The target is an AbiEi antitoxin C-terminal domain-containing protein from an unclassified Leucobacter, or possibly one domain of it: MYPTPTFKTRKSVPPRIADWPIAQQYAERLRGTVVACGPGFRLASWPDVPATRITALSRWLISPRYIAVHMTAAWIWGACYQPGEPTVLTRGGRISSGRERSGATYRIGRIAESEIHTLAGFSVSTPLRTAYDLLRTQGRFDTRERAAVRLLAFGRLEELRARASRCSPSEGKLIRTRLEALYGAARPLP

The starting design is a 66-residue helical minibinder: DEDDEDIVEELEEEMAEIAEDLKDEGNDDEVRSQIQFLYNMRDDIPLSEEKYEEIVQKLIKVIKED

Predicted structure:
């Protein structure tokens, strides 16, 4: 069985480029000291790792109750190359409109504390919860999503199958169908 | 132990299959991301340095082959 992932805390945290004056952000991009990082930005001098990726989303993760999820979370973990527009989950409260929502999808939903991982002071769904969310999301379930699920859920297929058995019949059927497409029938146990 | 070696072999096979599927659909950048993922999860997966390098080189080979 795959151990639960643990990520060691760094002594320093990545700078929040979005907090800089807009003119400075633009100037540093022209100089090449600030570079694109998914839908946001990072210092070129910082490693492109999960803590840096989630920090690049600081303009959308403006509240402790906001959690990066779905393909955004997959990208933070490195399970896909580009996330597209951020997808942000909140467990309640008002979802802001206007500029702060620009360029992201905000959803309200349930997520347990054990399914949230903290990186650099921001929240992202755990690899397993991210895989679960991708398995139950309506749509095509394309090769990029399938690859992300296989990476994120490696060694934890039976946990996902068990979770599917606790879902509504239609959601559980979707998850089981996608898992069978990815892995085939359940593997025999010795 | 032997369970760790089985897990590592399964990971190698899974990542190779994923890389081939991604490559077949023209998703070369996604194969490069697998290398990033392996690095990000390095402390959570019981890989020897030799095995880590083997997997990375295998993925690089998939990227370079047309």
């Amino acid at each position: 069985m795959y151990p639960t992932p643990t990520f060691k805390t760094r002594k320093s945290v990545p700078p929040r480029i979005a907090d800089w004056p807009i003119a400075q952000q633009y100037a540093e991009r022209l100089r090449g000291t600030v570079v694109a990082c998914g839908p946001g930005f990072r210092l070129a001098s910082w490693p492109d790792v999960p803590a840096t990726r989630i920090t690049a989303l600081s303009r959308w993760l403006i509240s402790p109750r906001y959690i990066a999820v779905h393909m955004t979370a997959a990208w933070i973990w490195g399970a896909c190359y580009q996330p597209g527009e951020p997808t942000v989950l909140t467990r309640g409260g008002r979802i802001s409109s206007g500029r702060e929502r620009s360029g992201a999808t905000y959803r309200i939903g349930r997520i347990a504390e054990s399914e949230i991982h903290t990186l650099a002071g921001f929240s992202v769904s755990t690899p397993l919860r991210t895989a679960y969310d991708l398995l139950r999301t309506q749509g095509r379930f394309d090769t990029r999503e399938r690859a992300a699920v296989r990476l994120l859920a490696f060694g934890r297929l039976e946990e996902l199958r068990a979770r599917a058995s606790r879902c509504s019949p239609s959601e559980g059927k979707l998850i089981r169908t996608r898992l069978e497409a990815l892995y085939g029938a359940a593997r025999p146990l010795p | 132990d032997e369970d760790d070696e089985d897990i590592v072999e399964e990971l190698e096979e899974e990542m190779a299959e994923i890389a081939e599927d991604l490559k077949d659909e023209g998703n070369d950048d996604e194969v490069r991301s697998q290398i990033q993922f392996l690095y990000n999860m390095r402390d959570d997966i019981p890989l020897s340095e030799e095995k880590y390098e083997e997997i990375v080189q295998k993925l690089i080979k998939v990227i370079k082959e047309d």

Every structure and binding outcome here comes from prediction, and none has been measured.

The binder meets the site with two helices. Helix 1 lays hydrophobic side chains along the target's Ala147, Leu151 and Phe154, and offers carboxylates to its Arg150. Helix 2 follows the target's backbone from Trp77 to Tyr81 and reaches its Asp48 and Pro50. Each trial mutates the best design so far, which we'll call the template.

Trial 1 combines E30D, S33D and D44L, and the predicted call is far worse binding. The shorter Asp30 keeps the salt bridge to the target's Arg144 but stops packing against Cys80 and Tyr81. Asp33 trades serine's hydrogen bonds to the target backbone for a salt bridge with Arg53, and Leu44 loses the target's Pro5 and Thr6. Any of these losses could be responsible.

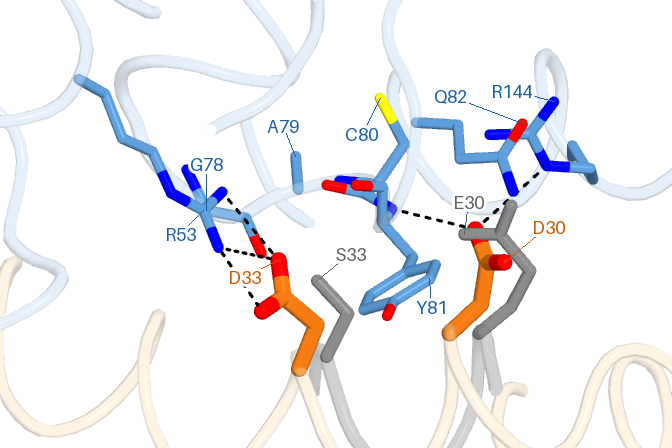
S33D and E30D beside the target's Arg53, Tyr81 and Arg144, with old side chains in gray, new ones in orange and target residues in blue. Here and below, any dashes link polar atoms that lie close in one sampled model; the text goes by what most predictions agree on, which may be fewer bonds.

Once I7N is in place in trial 2, the binder is predicted to hold the target more loosely. Ile7, early in helix 1, rests against the target's Tyr2 and Phe154, whereas asparagine only grazes Phe154. A small polar amide is probably a poor partner for those rings.

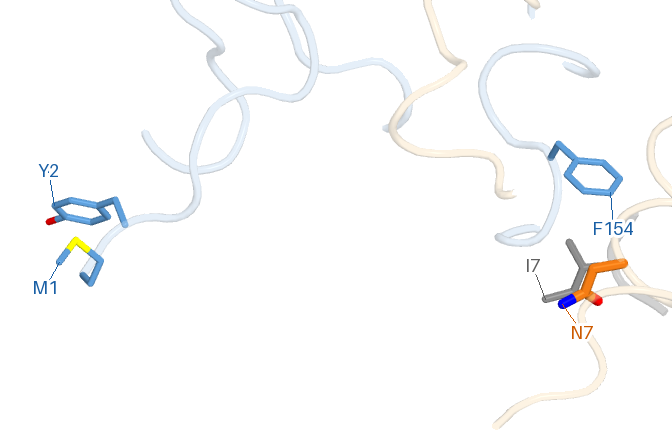
I7N near the target's Met1, Tyr2 and Phe154.

Think of I18G, trial 3, as a large downgrade to predicted binding. Ile18 sits against the target's Ala147, Arg150 and Leu151, and glycine leaves almost nothing of that contact. Neighboring side chains find new partners, but apparently cannot make up for the missing bulk or for glycine's tendency to loosen a helix.

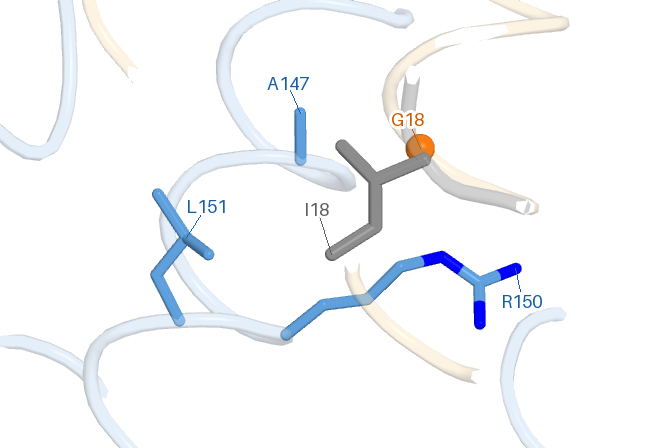
I18G facing the target's Ala147, Arg150 and Leu151.

For trial 4, with L11I, F37L and Y39V, the computed call is far worse. In the template, Leu11 meets the target's Phe154, Phe37 lies against its Gly78, Ala79, Leu151 and Leu152, and Tyr39 brushes its Val49. The variant cannot be placed reliably, so there are no new contacts to read. Losing the Phe37 ring is a plausible cause, though it is not isolated here.

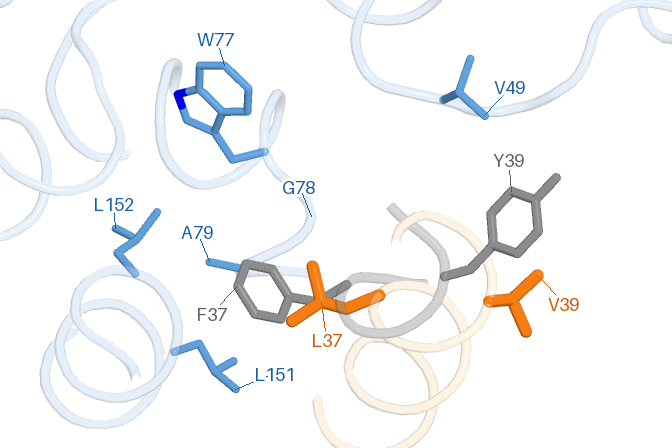
F37L and Y39V with the target's Val49, Gly78, Ala79, Leu151 and Leu152.

With N27E in trial 5, the binder is expected to bind more tightly. Asn27, in the loop between helices 1 and 2, hardly reaches the target's Thr143 and Arg144. Glutamate settles against Arg144, although the binder's Glu25 loses its hydrogen bond to Thr143. Extra reach and a complementary charge probably help, even without a modelled salt bridge. This variant becomes the template.

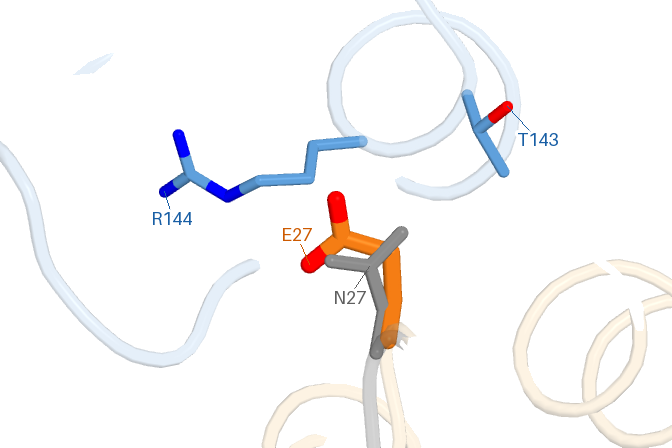
N27E next to the target's Thr143 and Arg144.

Read trial 6, R32G with Q34H and R42V, as a downgrade to modelled binding. His34 keeps glutamine's contact with the target's Leu151 and adds a hydrogen bond to the Ala79 backbone. Neither arginine had a steady partner on the target, and their replacements scarcely touch it. Elsewhere, the binder's Glu14 and Ser33 lose packing against the target's Arg150 and Cys80, respectively. Glycine and valine may also weaken helix 2.

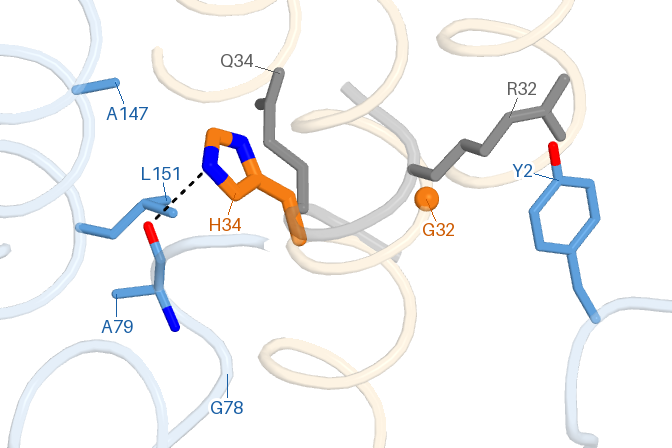
Q34H and R32G with the target's Tyr2, Ala79 and Leu151.

Trial 7 brings E17D, D29Y and Q36F, and the predicted call is worse. Asp17 still pairs with the target's Arg150, and Tyr29 touches Gln82 as well as Tyr81. Phe36 spreads over the target around Val49 and Trp77 but cannot make glutamine's hydrogen bond to the Asp48 backbone. The binder shifts, and its Asn40 loses the bond to the Trp77 backbone. Broader packing seems a poor exchange for these polar anchors.

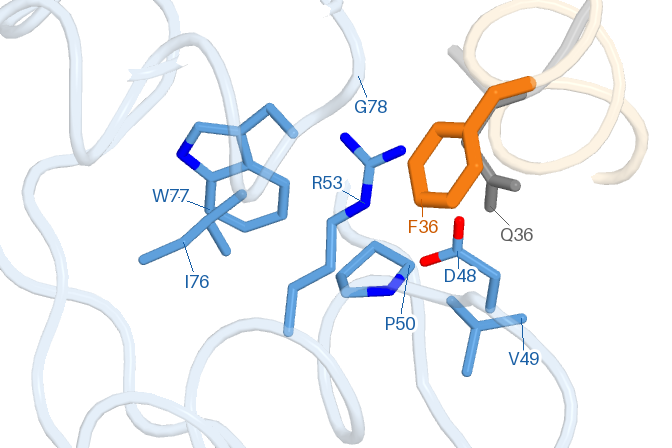
Q36F among the target's Asp48, Val49, Pro50, Arg53 and Trp77.

Once trial 8 introduces E14P, Y39F and E49A, the modelled binder holds on far more loosely. Glu14 lay against the target's Arg150 and Phe154 and formed a salt bridge with the arginine. Proline keeps only a glancing contact with Arg150 and, lacking a backbone NH, probably distorts helix 1. That makes it the likeliest culprit, since the binder's positions 39 and 49 have little or no target contact before or after.

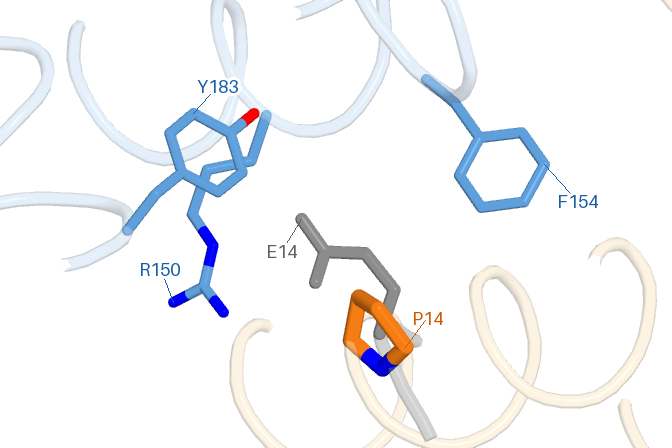
E14P near the target's Arg150, Phe154 and Tyr183.

Think of trial 9, L11F with D29E and I45L, as an upgrade to predicted binding. Phe11 offers the target's Phe154 a broader, aromatic surface, and Glu29 stays against Tyr81. Ile45, in the loop after helix 2, has no stable target contact in the template, while Leu45 reaches Phe154 too. Fuller burial of that ring is a reasonable explanation, though no single mutation can claim the gain. All three join Glu27 in the template.

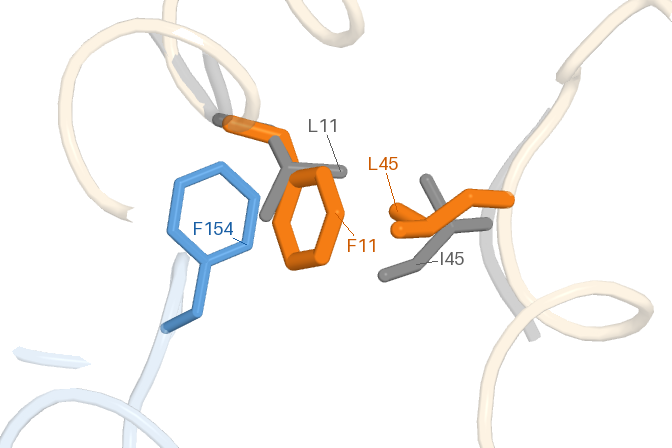
L11F and I45L beside the target's Phe154.

For D44P, trial 10, the computed call is far worse. Asp44 touched the target in the starting design but no longer does so steadily, and the proline variant has no trustworthy placement, so contacts do not explain the result. Proline may distort the end of helix 2 and displace the neighboring Leu45.

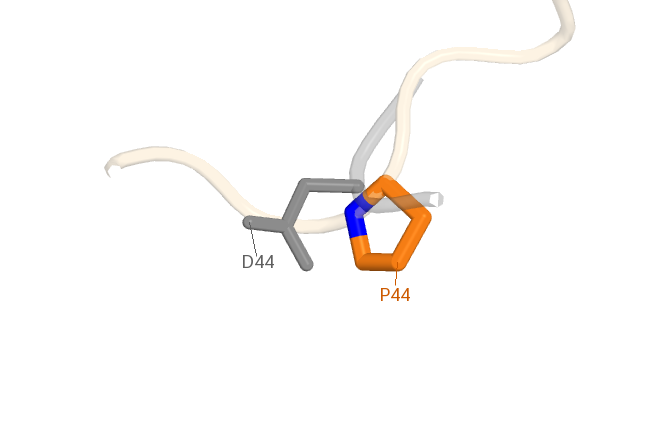
D44P laid onto the template's pose, with no target residue close enough to draw.

With Y39R, L45M and I60L in trial 11, the binder is expected to bind much more weakly. Tyr39 now rests properly on the target's Val49, and arginine gives up that contact. Met45 still reaches the target's Phe154, and position 60, in helix 3, stays off the interface. The tyrosine is the visible loss, although a more flexible residue at 45 or altered internal packing could contribute.

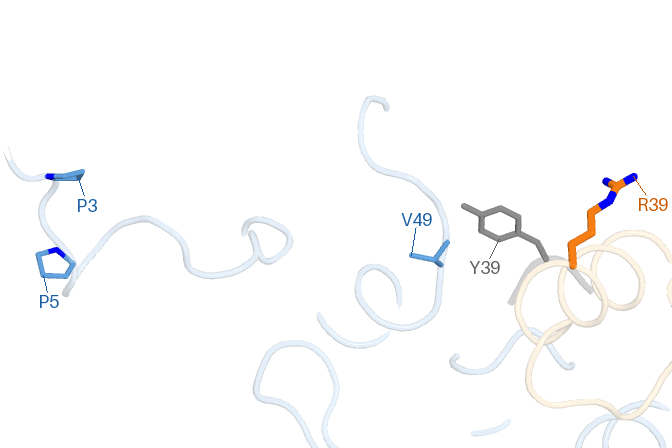
Y39R near the target's Pro3, Pro5 and Val49.

Count F37M, trial 12, as a downgrade to predicted binding. Methionine keeps the target's Gly78, Ala79 and Leu151 but misses Leu152. A turn away, the binder's Ser33 loses its hydrogen bonds to the Gly78 and Cys80 backbone, and new contacts elsewhere do not compensate. The rigid ring seems both to fill this spot and to seat helix 2 against the target's loop.

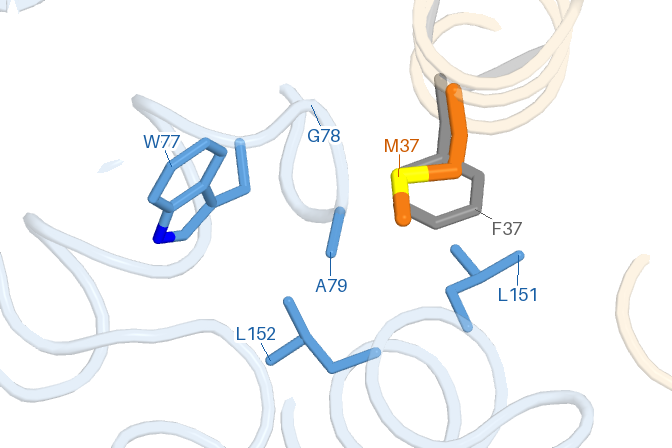
F37M with the target's Trp77, Gly78, Ala79, Leu151 and Leu152.

Trial 13 is M15F, and the predicted call is far worse. Both side chains touch the target's Leu151 from helix 1, and the binder's Met41 even gains contact with the target's Trp77, so the contacts offer no clear reason. Perhaps the space suits a slender, flexible chain better than a ring.

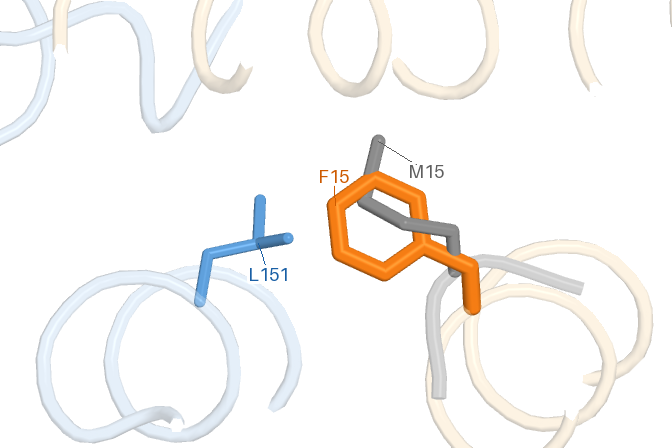
M15F beside the target's Leu151.

Once E17P, L22V and E30Q are made in trial 14, predicted binding is far looser. Pro17 gives up a salt bridge to the target's Arg150 and probably disrupts helix 1, while Val22 meets the target's Thr143 in place of Ala147. Gln30 hydrogen-bonds to the target backbone at Ala79 and Tyr81 but has no charge for Arg144, which pairs with the binder's Glu27 instead. The binder's Ile18 and Tyr39 also lose packing, suggesting a widespread disturbance.

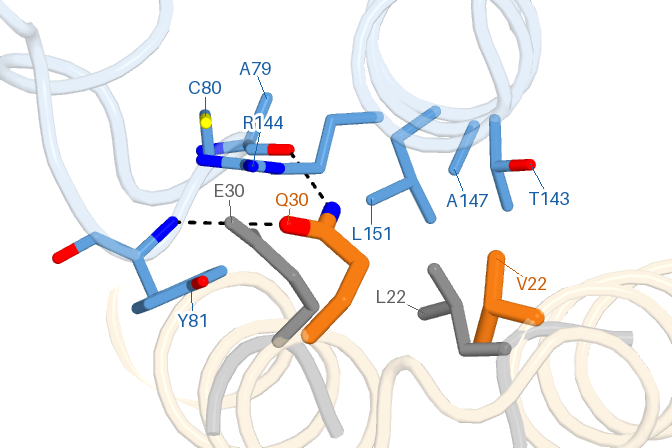
E30Q and L22V with the target's Ala79, Tyr81, Thr143, Arg144 and Ala147.

Take trial 15, E17D with F37L and Y39L, as a large downgrade to computed binding. This time Asp17 falls short of a salt bridge with the target's Arg150. Leu37 retains only the target's Gly78, and Leu39 leaves its Val49. The binder shifts, and its Asn40 moves from the target's Trp77 backbone to that of Asp48, which Gln36 releases. The smaller side chains seem unable to hold the original register.

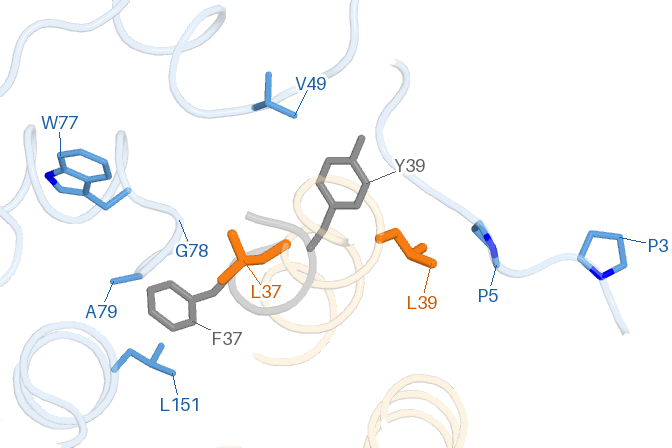
F37L and Y39L with the target's Val49, Trp77, Gly78 and Leu151.

For Y39N, trial 16, the predicted call is far worse. Asparagine loses tyrosine's packing against the target's Val49, and a new contact between the binder's Met41 and the target's Trp77 does not rescue it. Since this mutation stands alone, it suggests that the ring matters more in this template than its modest footprint implies.

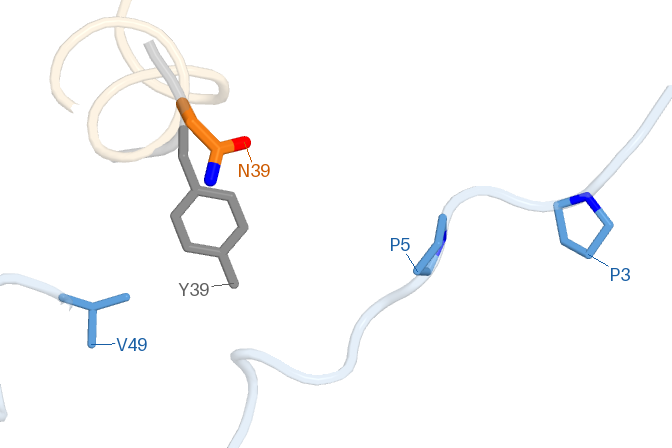
Y39N near the target's Pro3, Pro5 and Val49.

With R32K, S33G and Q36N in trial 17, the binder is predicted to bind more loosely. Lys32 gains the target's Tyr81, and Asn36 preserves the bond to its Asp48 backbone. Gly33, however, has no hydroxyl for the target's Gly78 and Cys80. Further along, the binder's Phe37 loses Leu152 and its Asn40 loses the Trp77 bond. Removing the serine plausibly unsettles helix 2, though the other mutations may share the blame.

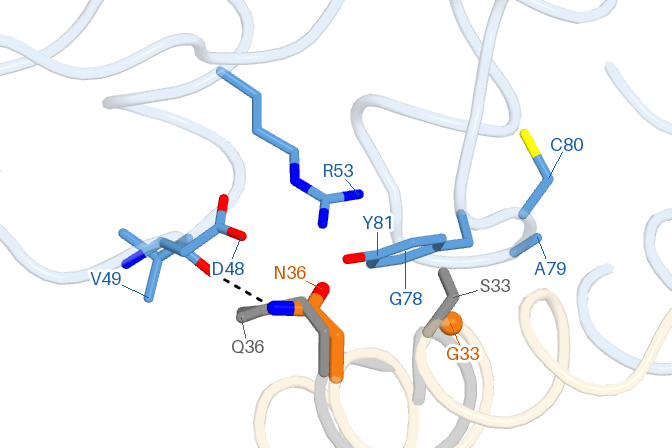
S33G and Q36N with the target's Asp48, Gly78, Cys80 and Tyr81.

The best design overall is the template from trial 9, which carries L11F, N27E, D29E and I45L. It has a confidently modelled interface and is predicted to bind far better than the start.

Its sequence is: DEDDEDIVEEFEEEMAEIAEDLKDEGEDEEVRSQIQFLYNMRDDLPLSEEKYEEIVQKLIKVIKED

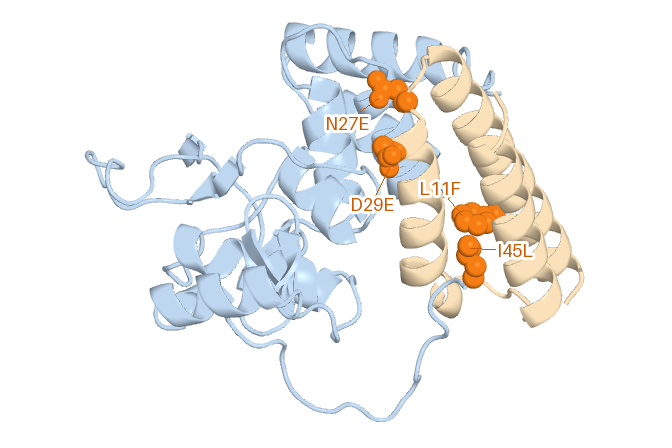
The whole final complex, with the target in pale blue, the binder in pale orange and the side chains that differ from the start as orange spheres.

The predictions favor a binder that covers the target's Ala147, Leu151, Leu152 and Phe154 with closely fitted hydrophobic side chains. On the binder, single mutations support isoleucine at 18, methionine over phenylalanine at 15, phenylalanine over methionine at 37 and, at least in the starting design, isoleucine at 7. Phe11 and Leu45, favored as a set with Glu29, both lie against the target's Phe154, while Tyr39 supplies a ring for its Val49.

Around that core, the favored design presents acids to the target's arginines: Glu14, Glu17 and Asp21 to Arg150, and Glu27 and Glu30 to Arg144. Its neutral polar Ser33, Gln36 and Asn40 hydrogen-bond to the target backbone. Of these polar positions only 27 is tested alone, so the others rest on modelled contacts and, for some, combined mutations.

The predictions argue against proline or glycine in the interface helices, against replacing the rings at 37 and 39, and against adding bulk or charge at the cost of hydrogen bonds to the target backbone.